# Mutating a nanobody against a Bacteroidota SPOR domain-containing protein

Target, a SPOR domain-containing protein from Bacteroidota (possibly just one domain of it): MEIYASYSSDSEYYTIQVGFGTYQRAENLKSQVDVDFPGWNSKIVFDSPTYRVHVGKFKTKLEAERRFIEVRQKYPASLLLRPEKSLR

Starting nanobody: QVKLQESGGGLVQPGESLTLSCAVSVRISSLYVTGWYRQAPGKQREMVASILSSGLIYYLDSVKGRFTVSRDNTKNTVKLQMNSLKPEDTAIYYCNALKVRRRGAIAYWGQGTQVTVSS

Backbone model:
Amino acid sequence: MEIYASYSSDSEYYTIQVGFGTYQRAENLKSQVDVDFPGWNSKIVFDSPTYRVHVGKFKTKLEAERRFIEVRQKYPASLLLRPEKSLR
Amino acid sequence: QVKLQESGGGLVQPGESLTLSCAVSVRISSLYVTGWYRQAPGKQREMVASILSSGLIYYLDSVKGRFTVSRDNTKNTVKLQMNSLKPEDTAIYYCNALKVRRRGAIAYWGQGTQVTVSS
């Protein structure tokens, strides 16, 4: 049983949530993430009442898990988000 | 909330083995990721080994074939078997766990245990 089944992205792809908090905390975190993972498509997503920093867009679970390990080397509190349609 | 306590570190000679243990205060099956990081003086922290709840196991390239990470659900411990130790393995080793929460995940760390491989 996969632990993250109740934590889905609203997107058609897997992504990695690096952290969350106030907007200022999210901006600071995104800036660091862009340095650590250049070209990985980071963004800030609002999920009331917090702002979330996501990095990466991955189509498959295998690729997503490999990239998740890379992210965790620098951001150990990261969470892999699965797409809502991944159960198909 | 989650407490992690490492043990088993020490001073050894090159080529010797050590087993690190990490006692976990919650059921290990409730943790999304468990594993080991290390940090040598003057270096950045690096991931040594991780076990995901999916069953995926990661090892740092320089320890592959020498180190084995495992979980013992009965004893509620995470172990790192370290064989053929080299001076380059000298570091503080930290147990790490990730627990999924309502709005994300929380990483927990042990205090660390020193491993010293003499030259």
């Amino acid at each position: 049983m996969e632990i993250y089944a109740s934590y889905s992205s609203d997107s058609e792809y897997y992504t990695i949530q690096v952290g969350f908090g106030t907007y200022q905390r999210a901006e600071n975190l995104k800036s660091q993430v862009d340095v650590d993972f250049p070209g990985w498509n980071s963004k800030i997503v609002f999920d009331s009442p917090t702002y979330r920093v996501h990095v990466g867009k991955f189509k498959t679970k295998l690729e997503a898990e490999r990239r998740f390990i890379e992210v965790r080397q620098k951001y150990p509190a990261s969470l892999l988000l699965r797409p809502e349609k991944s159960l198909r | 909330q989650v407490k992690l306590q490492e043990s088993g570190g020490g001073l050894v000679q090159p080529g010797e083995s050590l087993t690190l243990s990490c006692a976990v205060s919650v059921r290990i099956s409730s943790l999304y990721v468990t594993g080991w990081y290390r940090q040598a003086p003057g270096k950045q922290r690096e991931m040594v080994a991780s076990i995901l709840s999916s069953g995926l196991i990661y090892y740092l390239d320089s320890v592959k074939g020498r180190f084995t990470v495992s979980r013992d659900n009965t004893k509620n411990t995470v172990k790192l078997q370290m064989n053929s130790l080299k001076p380059e393995d000298t570091a503080i080793y930290y147990c790490n766990a990730l627990k999924v929460r309502r709005r994300g995940a929380i990483a927990y760390w042990g205090q660390g245990t020193q491993v010293t491989v003499s030259s």

The site combined a helical face of the target (Glu65, Phe68, Ile69, Arg72, Gln73), a loop (Pro76, Ala77) and nearby strands (Gln17, Arg52, Leu79). The nanobody's CDR1, CDR2 and framework covered the helix, while CDR3 ran mainly over the loop and strands. Numbering is sequential along each chain and follows no antibody scheme.

All structures and binding effects here came from computation, with no experiment behind them. Each mutant was built on and compared with the working design, meaning the best so far.

## 1. Positions 31, 58, 102 and 105

The first mutant changed leucine 31 to phenylalanine, tyrosine 58 to histidine, arginine 102 to tyrosine and alanine 105 to threonine. It was predicted to impair binding severely and was dropped.

The nanobody's Tyr58 had packed against target Ile69 and hydrogen-bonded to Gln73, and its Ala105 had rested on target Leu79. The other two residues had only grazed the target. No reliable pose emerged, so the cause stayed unclear.

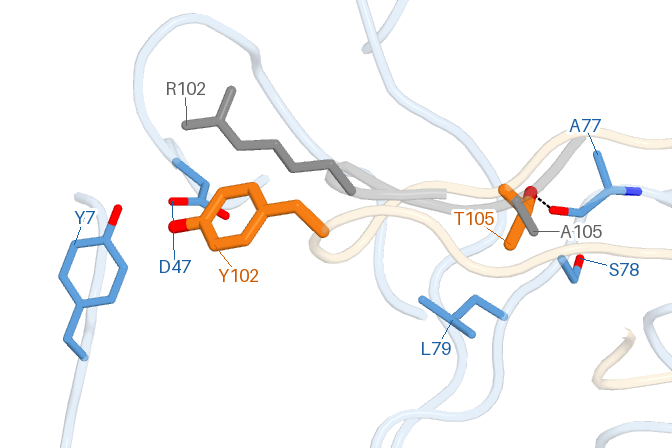
Alanine 105 to threonine and arginine 102 to tyrosine near target Tyr7 and Leu79, with old side chains gray, new ones orange and target residues blue. These views use one predicted model apiece and draw its polar contacts as dashes; a bond that most other predictions lack is treated as absent in the text.

## 2. Positions 50, 52, 58 and 104

Serine 50 to histidine, leucine 52 to tyrosine, tyrosine 58 to phenylalanine and glycine 104 to proline came together. The mutant underperformed badly in silico and was discarded.

The nanobody's Leu52 had lain against target Glu65 and Phe68, with its Ser50 near Ile69 and Arg72. Larger rings may have crowded this helix, though the lost tyrosine hydroxyl or a stiffer CDR3 could also have mattered. The pose was too uncertain to tell.

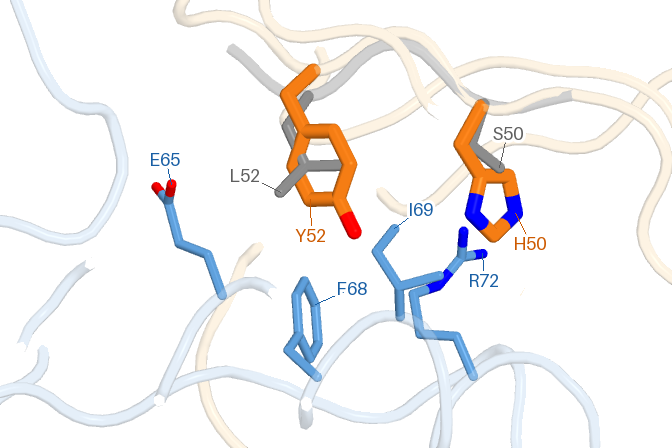
Leucine 52 to tyrosine and serine 50 to histidine, overlaid on the earlier pose beside target Glu65, Phe68, Ile69 and Arg72.

## 3. Position 50

Changing serine 50 to glycine in CDR2 was predicted to impair binding, so serine stayed.

Its light contact with target Ile69 and Arg72 disappeared. The nanobody's Tyr58 also lost its hydrogen bond to target Gln73, although its Tyr37 gained one to Arg72. The small serine perhaps filled space or steadied its neighbours.

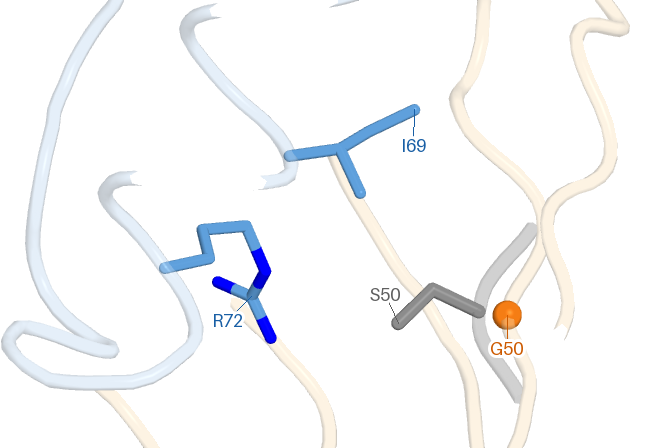
Serine 50 to glycine beside target Ile69 and Arg72.

## 4. Positions 31, 32, 33 and 98

This mutant combined leucine 31 to phenylalanine, tyrosine 32 to leucine, valine 33 to isoleucine and leucine 98 to valine. It was dropped after underperforming heavily in silico.

In CDR1, Tyr32 and Val33 had shared target Phe68, while CDR3's Leu98 had covered target Ala77. All the new residues were hydrophobic, suggesting that shape mattered too, but no dependable pose showed what had changed.

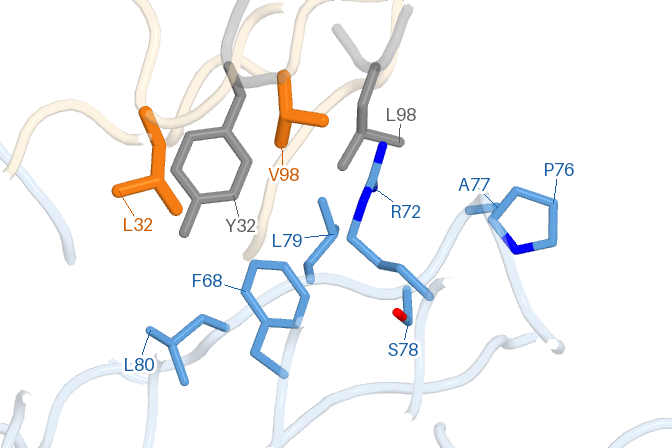
Tyrosine 32 to leucine and leucine 98 to valine near target Phe68, Ala77 and Leu79.

## 5. Position 54

With serine 54 changed to histidine in CDR2, the mutant underperformed in silico and was set aside.

The serine had hydrogen-bonded to target Glu65, whereas histidine leaned on target Met1. The nanobody's Tyr37 gained a bond to target Arg72, and its Met47 lost contact with Gln73. A compact hydroxyl apparently suited the glutamate better than a ring did.

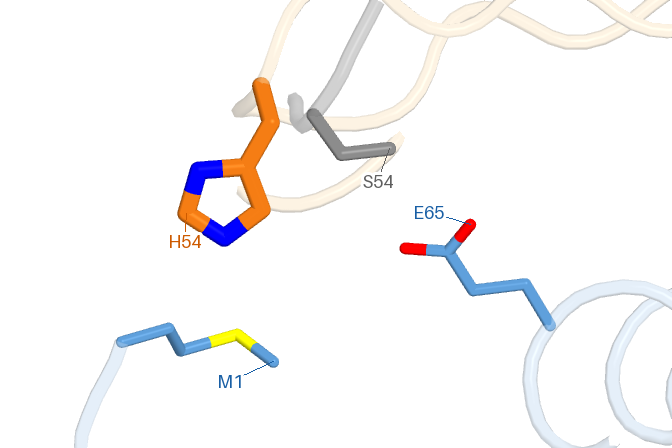
Serine 54 to histidine near target Met1 and Glu65.

## 6. Position 54

Serine 54 to threonine was predicted to impair binding and was not kept.

Threonine preserved the hydrogen bond to target Glu65 and added packing there, but the nanobody's Leu52 lost its own contact with that glutamate. The bond alone therefore seemed insufficient, and the extra methyl may have disturbed a close fit.

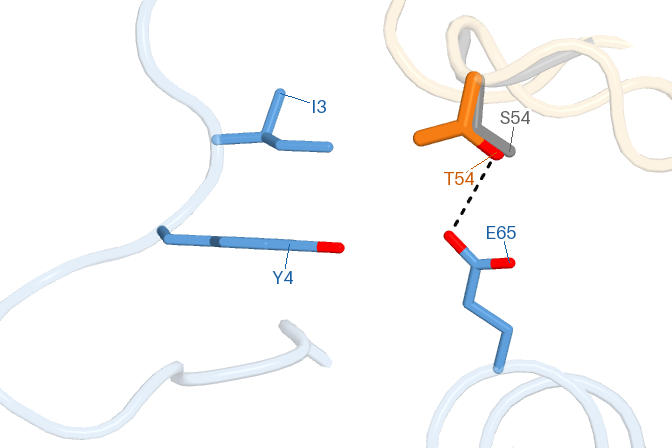
Serine 54 to threonine with target Ile3, Tyr4 and Glu65.

## 7. Position 32

The mutant carrying tyrosine 32 to arginine in CDR1 outperformed the starting nanobody in silico and became the working design.

Tyrosine had packed on target Phe68 and Leu79, while arginine only brushed Leu79 and Leu80. Elsewhere, the nanobody's Leu56 gained target Ile69 and its Tyr37 lost packing on Pro76. These contacts did not readily explain the gain.

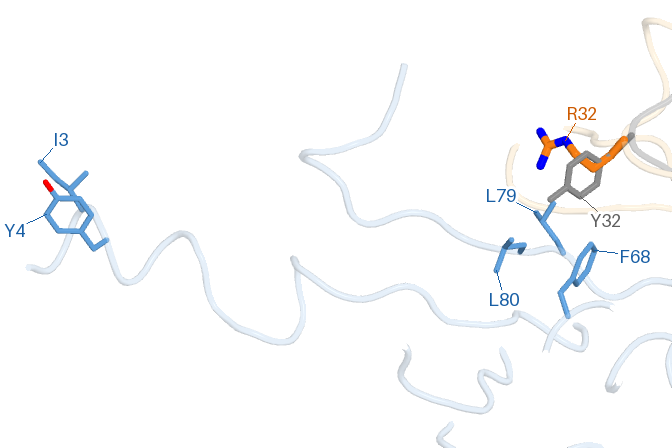
Tyrosine 32 to arginine near target Phe68, Leu79 and Leu80.

## 8. Position 56

Leucine 56 to phenylalanine in CDR2 left predicted binding essentially unchanged, and leucine was retained.

Both side chains packed against target Glu65 and Ile69, although the nanobody's Leu52 lost touch with Ile69 in the mutant. This spot seemed to accept either an aliphatic or an aromatic group.

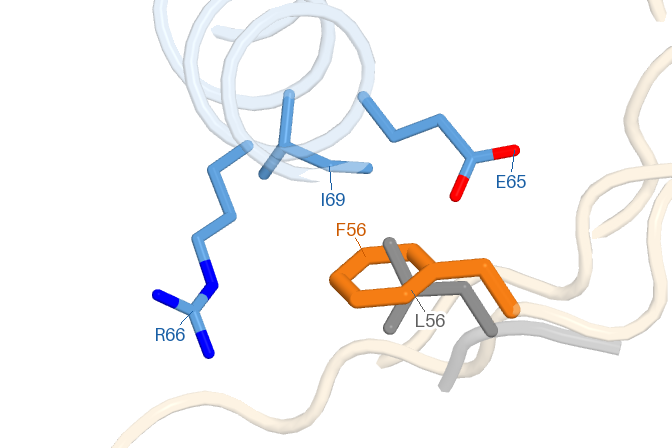
Leucine 56 to phenylalanine beside target Glu65, Arg66 and Ile69.

## 9. Positions 32, 52, 56 and 98

Here the mutations were arginine 32 to histidine, leucine 52 to tryptophan, leucine 56 to glutamine and leucine 98 to tyrosine. They were predicted to impair binding greatly, and none was kept.

The two CDR2 leucines had covered target Glu65 and Ile69, and the CDR3 leucine had covered Ala77. Extra bulk or polarity may have spoiled that packing, but there was no trustworthy pose to check.

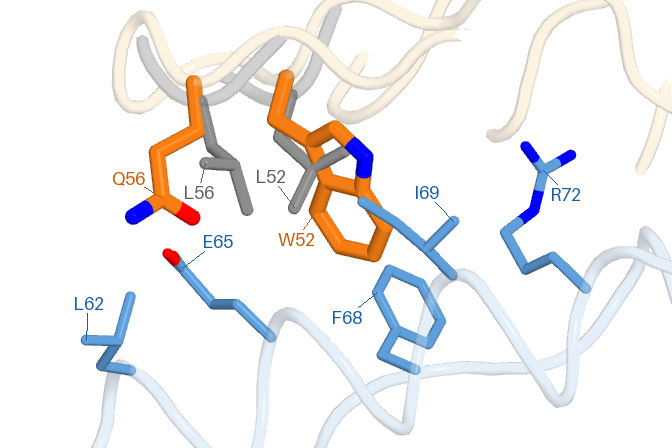
Leucine 52 to tryptophan and leucine 56 to glutamine, overlaid on the earlier pose near target Glu65, Phe68 and Ile69.

## 10. Position 96

Asparagine 96 to tyrosine, at the base of CDR3, underperformed by a wide margin in silico and was rejected.

The asparagine had hydrogen-bonded to target Arg72. This single mutation left the complex without a convincing pose, plausibly because a large ring could not fit where the short amide had met the arginine.

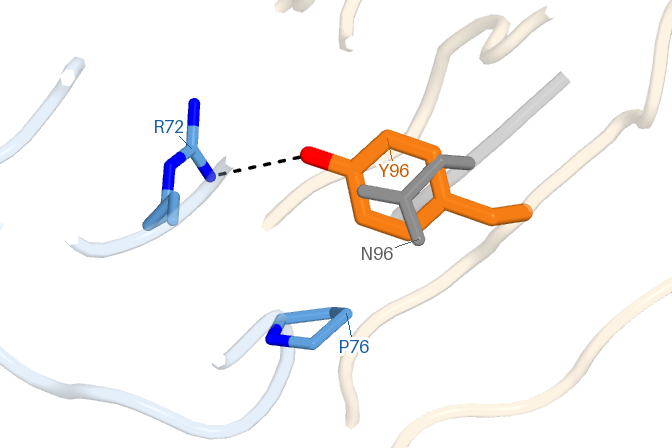
Asparagine 96 to tyrosine beside target Arg72 and Pro76.

## 11. Positions 30, 32, 99 and 106

Serine 30 to arginine, arginine 32 to tyrosine, lysine 99 to arginine and isoleucine 106 to alanine were made together. The combination was predicted to impair binding and was dropped.

The restored tyrosine packed on target Phe68, and the other positions made no lasting contact before or after. The result agreed with mutant 7, though those other mutations could have contributed indirectly.

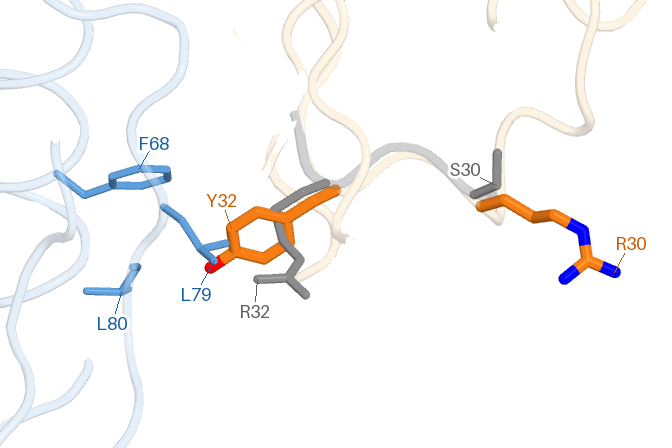
Arginine 32 to tyrosine and serine 30 to arginine, shown with target Phe68, Leu79 and Leu80.

## 12. Position 103

Changing arginine 103 to threonine in CDR3 gave a mutant that underperformed in silico, so arginine stayed.

The nanobody's backbone here had hydrogen-bonded to target Arg52, and threonine bonded to it through the side chain instead. Removing a positive charge near a target arginine might have been expected to help, but it did not make up for whatever was lost, possibly backbone positioning.

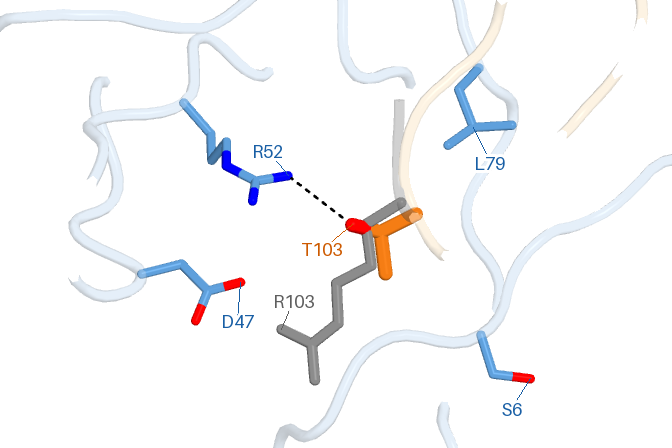
Arginine 103 to threonine near target Asp47, Arg52 and Leu79.

## 13. Position 58

Tyrosine 58 to arginine in CDR2 was predicted to impair binding sharply and was discarded.

The tyrosine had offered a ring to target Ile69 and a hydroxyl to Gln73. No reliable pose remained. A flexible cation was probably a poor cover for isoleucine, especially on a helix already carrying Arg66 and Arg72.

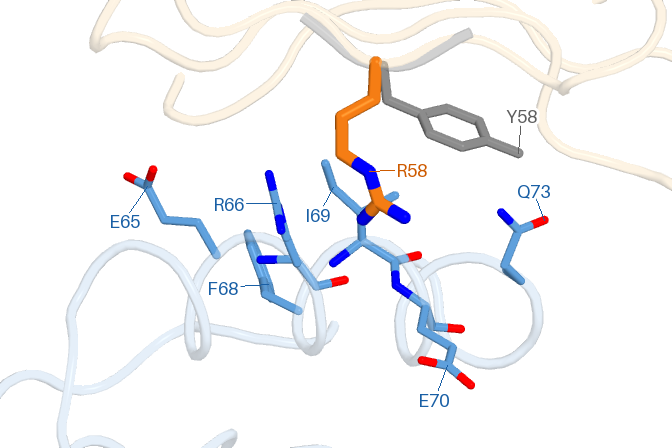
Tyrosine 58 to arginine, overlaid on the earlier pose near target Arg66, Ile69 and Gln73.

## 14. Position 98

The CDR3 mutation leucine 98 to methionine underperformed in silico and was not carried forward.

Leucine had packed on target Ala77, whereas methionine merely skimmed Phe68, Arg72, Pro76 and Ser78. The branched side chain seemed to sit against this loop better than a longer, more flexible one.

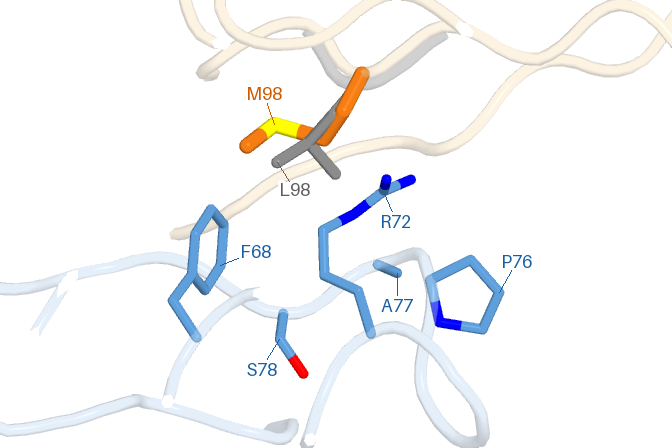
Leucine 98 to methionine among target Phe68, Arg72, Pro76, Ala77 and Ser78.

## 15. Positions 32, 56, 96 and 98

This mutant carried arginine 32 to isoleucine, leucine 56 to alanine, asparagine 96 to aspartate and leucine 98 to tyrosine. A large predicted impairment of binding ruled it out.

The original residues had met target Leu79, Glu65, Ile69, Arg72 and Ala77. Aspartate could in principle have paired with target Arg72, but with several mutations and an uncertain pose, its own effect stayed unknown.

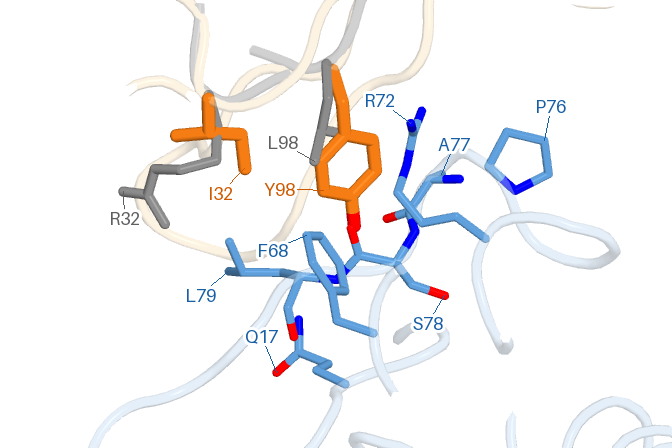
Leucine 98 to tyrosine and arginine 32 to isoleucine, overlaid on the earlier pose near target Phe68, Ala77 and Leu79.

## 16. Position 101

Arginine 101 to isoleucine in CDR3 was predicted to improve binding and joined the working design.

Neither side chain touched the target consistently. The nanobody's Arg103, however, gained packing on target Phe20, while its Leu56 lost Ile69. The benefit may have been indirect, with one less charge letting an arginine-rich loop settle differently.

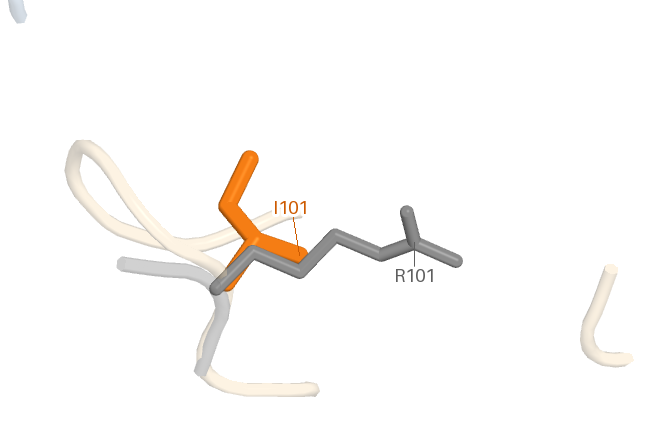
Arginine 101 to isoleucine, with no target residue near enough to be drawn.

## 17. Positions 53, 56, 100 and 103

Serine 53 to aspartate, leucine 56 to phenylalanine, valine 100 to proline and arginine 103 to histidine were combined. The mutant outperformed the working design in silico and replaced it.

The nanobody's Arg103 had sat near the like charge of target Arg52. Histidine hydrogen-bonded to that arginine through both side chain and backbone, kept the contacts with target Gln17 and Phe20, and added Thr50.

The nanobody's Phe56 reached target Arg66 as well as Glu65, and its Arg32 gained a bond to the backbone of target Leu80. Its Asp53 made no lasting contact, and Pro100 gave up valine's packing on target Leu79. Histidine offered an attractive explanation, but no mutant isolated it.

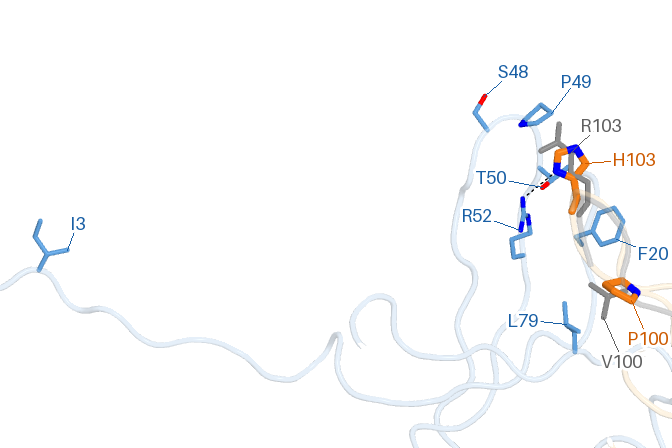
Arginine 103 to histidine and valine 100 to proline near target Phe20, Thr50, Arg52 and Leu79.

## 18. Position 54

Serine 54 to arginine was predicted to impair binding severely, and serine was retained.

The hydrogen bond to target Glu65 vanished, and the new positive charge landed near target Lys61 and Arg82. The nanobody's Leu52 and His103 gained packing, while its Met47 and Phe56 lost some. Repulsion probably added to the size problem suggested by histidine and threonine here.

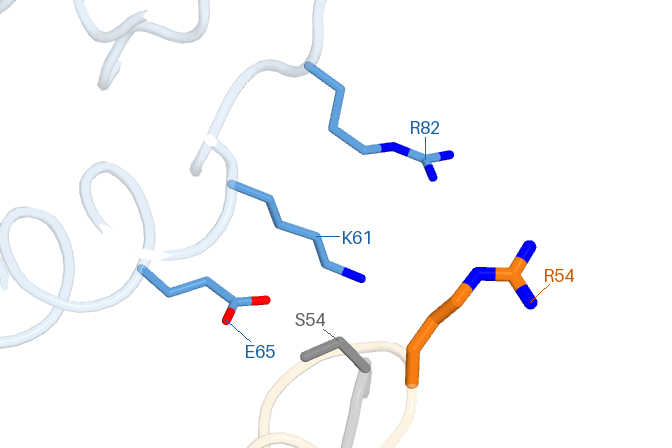
Serine 54 to arginine near target Lys61, Glu65 and Arg82.

## The resulting design

The best design overall was mutant 17: QVKLQESGGGLVQPGESLTLSCAVSVRISSLRVTGWYRQAPGKQREMVASILDSGFIYYLDSVKGRFTVSRDNTKNTVKLQMNSLKPEDTAIYYCNALKPIRHGAIAYWGQGTQVTVSS

It carried tyrosine 32 to arginine, serine 53 to aspartate, leucine 56 to phenylalanine, valine 100 to proline, arginine 101 to isoleucine and arginine 103 to histidine. It far outperformed the starting nanobody in silico, with a confidently modelled interface in which its Ile101 now packed on target Phe20.

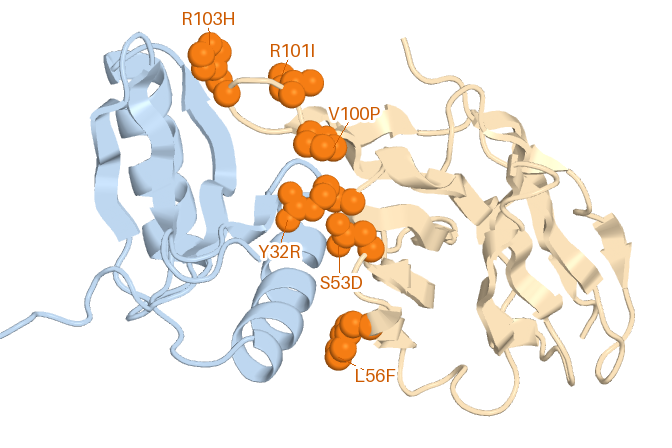
The whole final complex, with the target pale blue, the nanobody pale orange and the side chains that differ from the start as orange spheres.

## What this target wants from a binder

Along the target helix, the predictions favored small polar partners set among hydrophobic packing. The nanobody's Ser54 met target Glu65, and its Asn96 and Tyr37 bonded to target Arg72. Its Val33, Met47, Leu52 and Tyr58 covered target Phe68 and Ile69, while position 56 accepted leucine or phenylalanine.

Over the target's Pro76, Ala77 and Leu79, the models favored branched Leu98, accompanied by the nanobody's Ala105, Ala107 and Trp109. Arginine was preferred to tyrosine at nanobody position 32, eventually reaching the backbone of target Leu80. Near target Phe20 and Arg52, the favored CDR3 was less cationic, with Ile101 and a hydrogen-bonding His103, although threonine at 103 showed that removing charge was not enough.

The predictions argued against glycine at nanobody position 50, anything larger than serine at 54, arginine at 58, tyrosine at 96 and methionine at 98. Every mutant that changed both position 52 or 98 and several other residues also lost its pose, so those packing positions are best explored one at a time.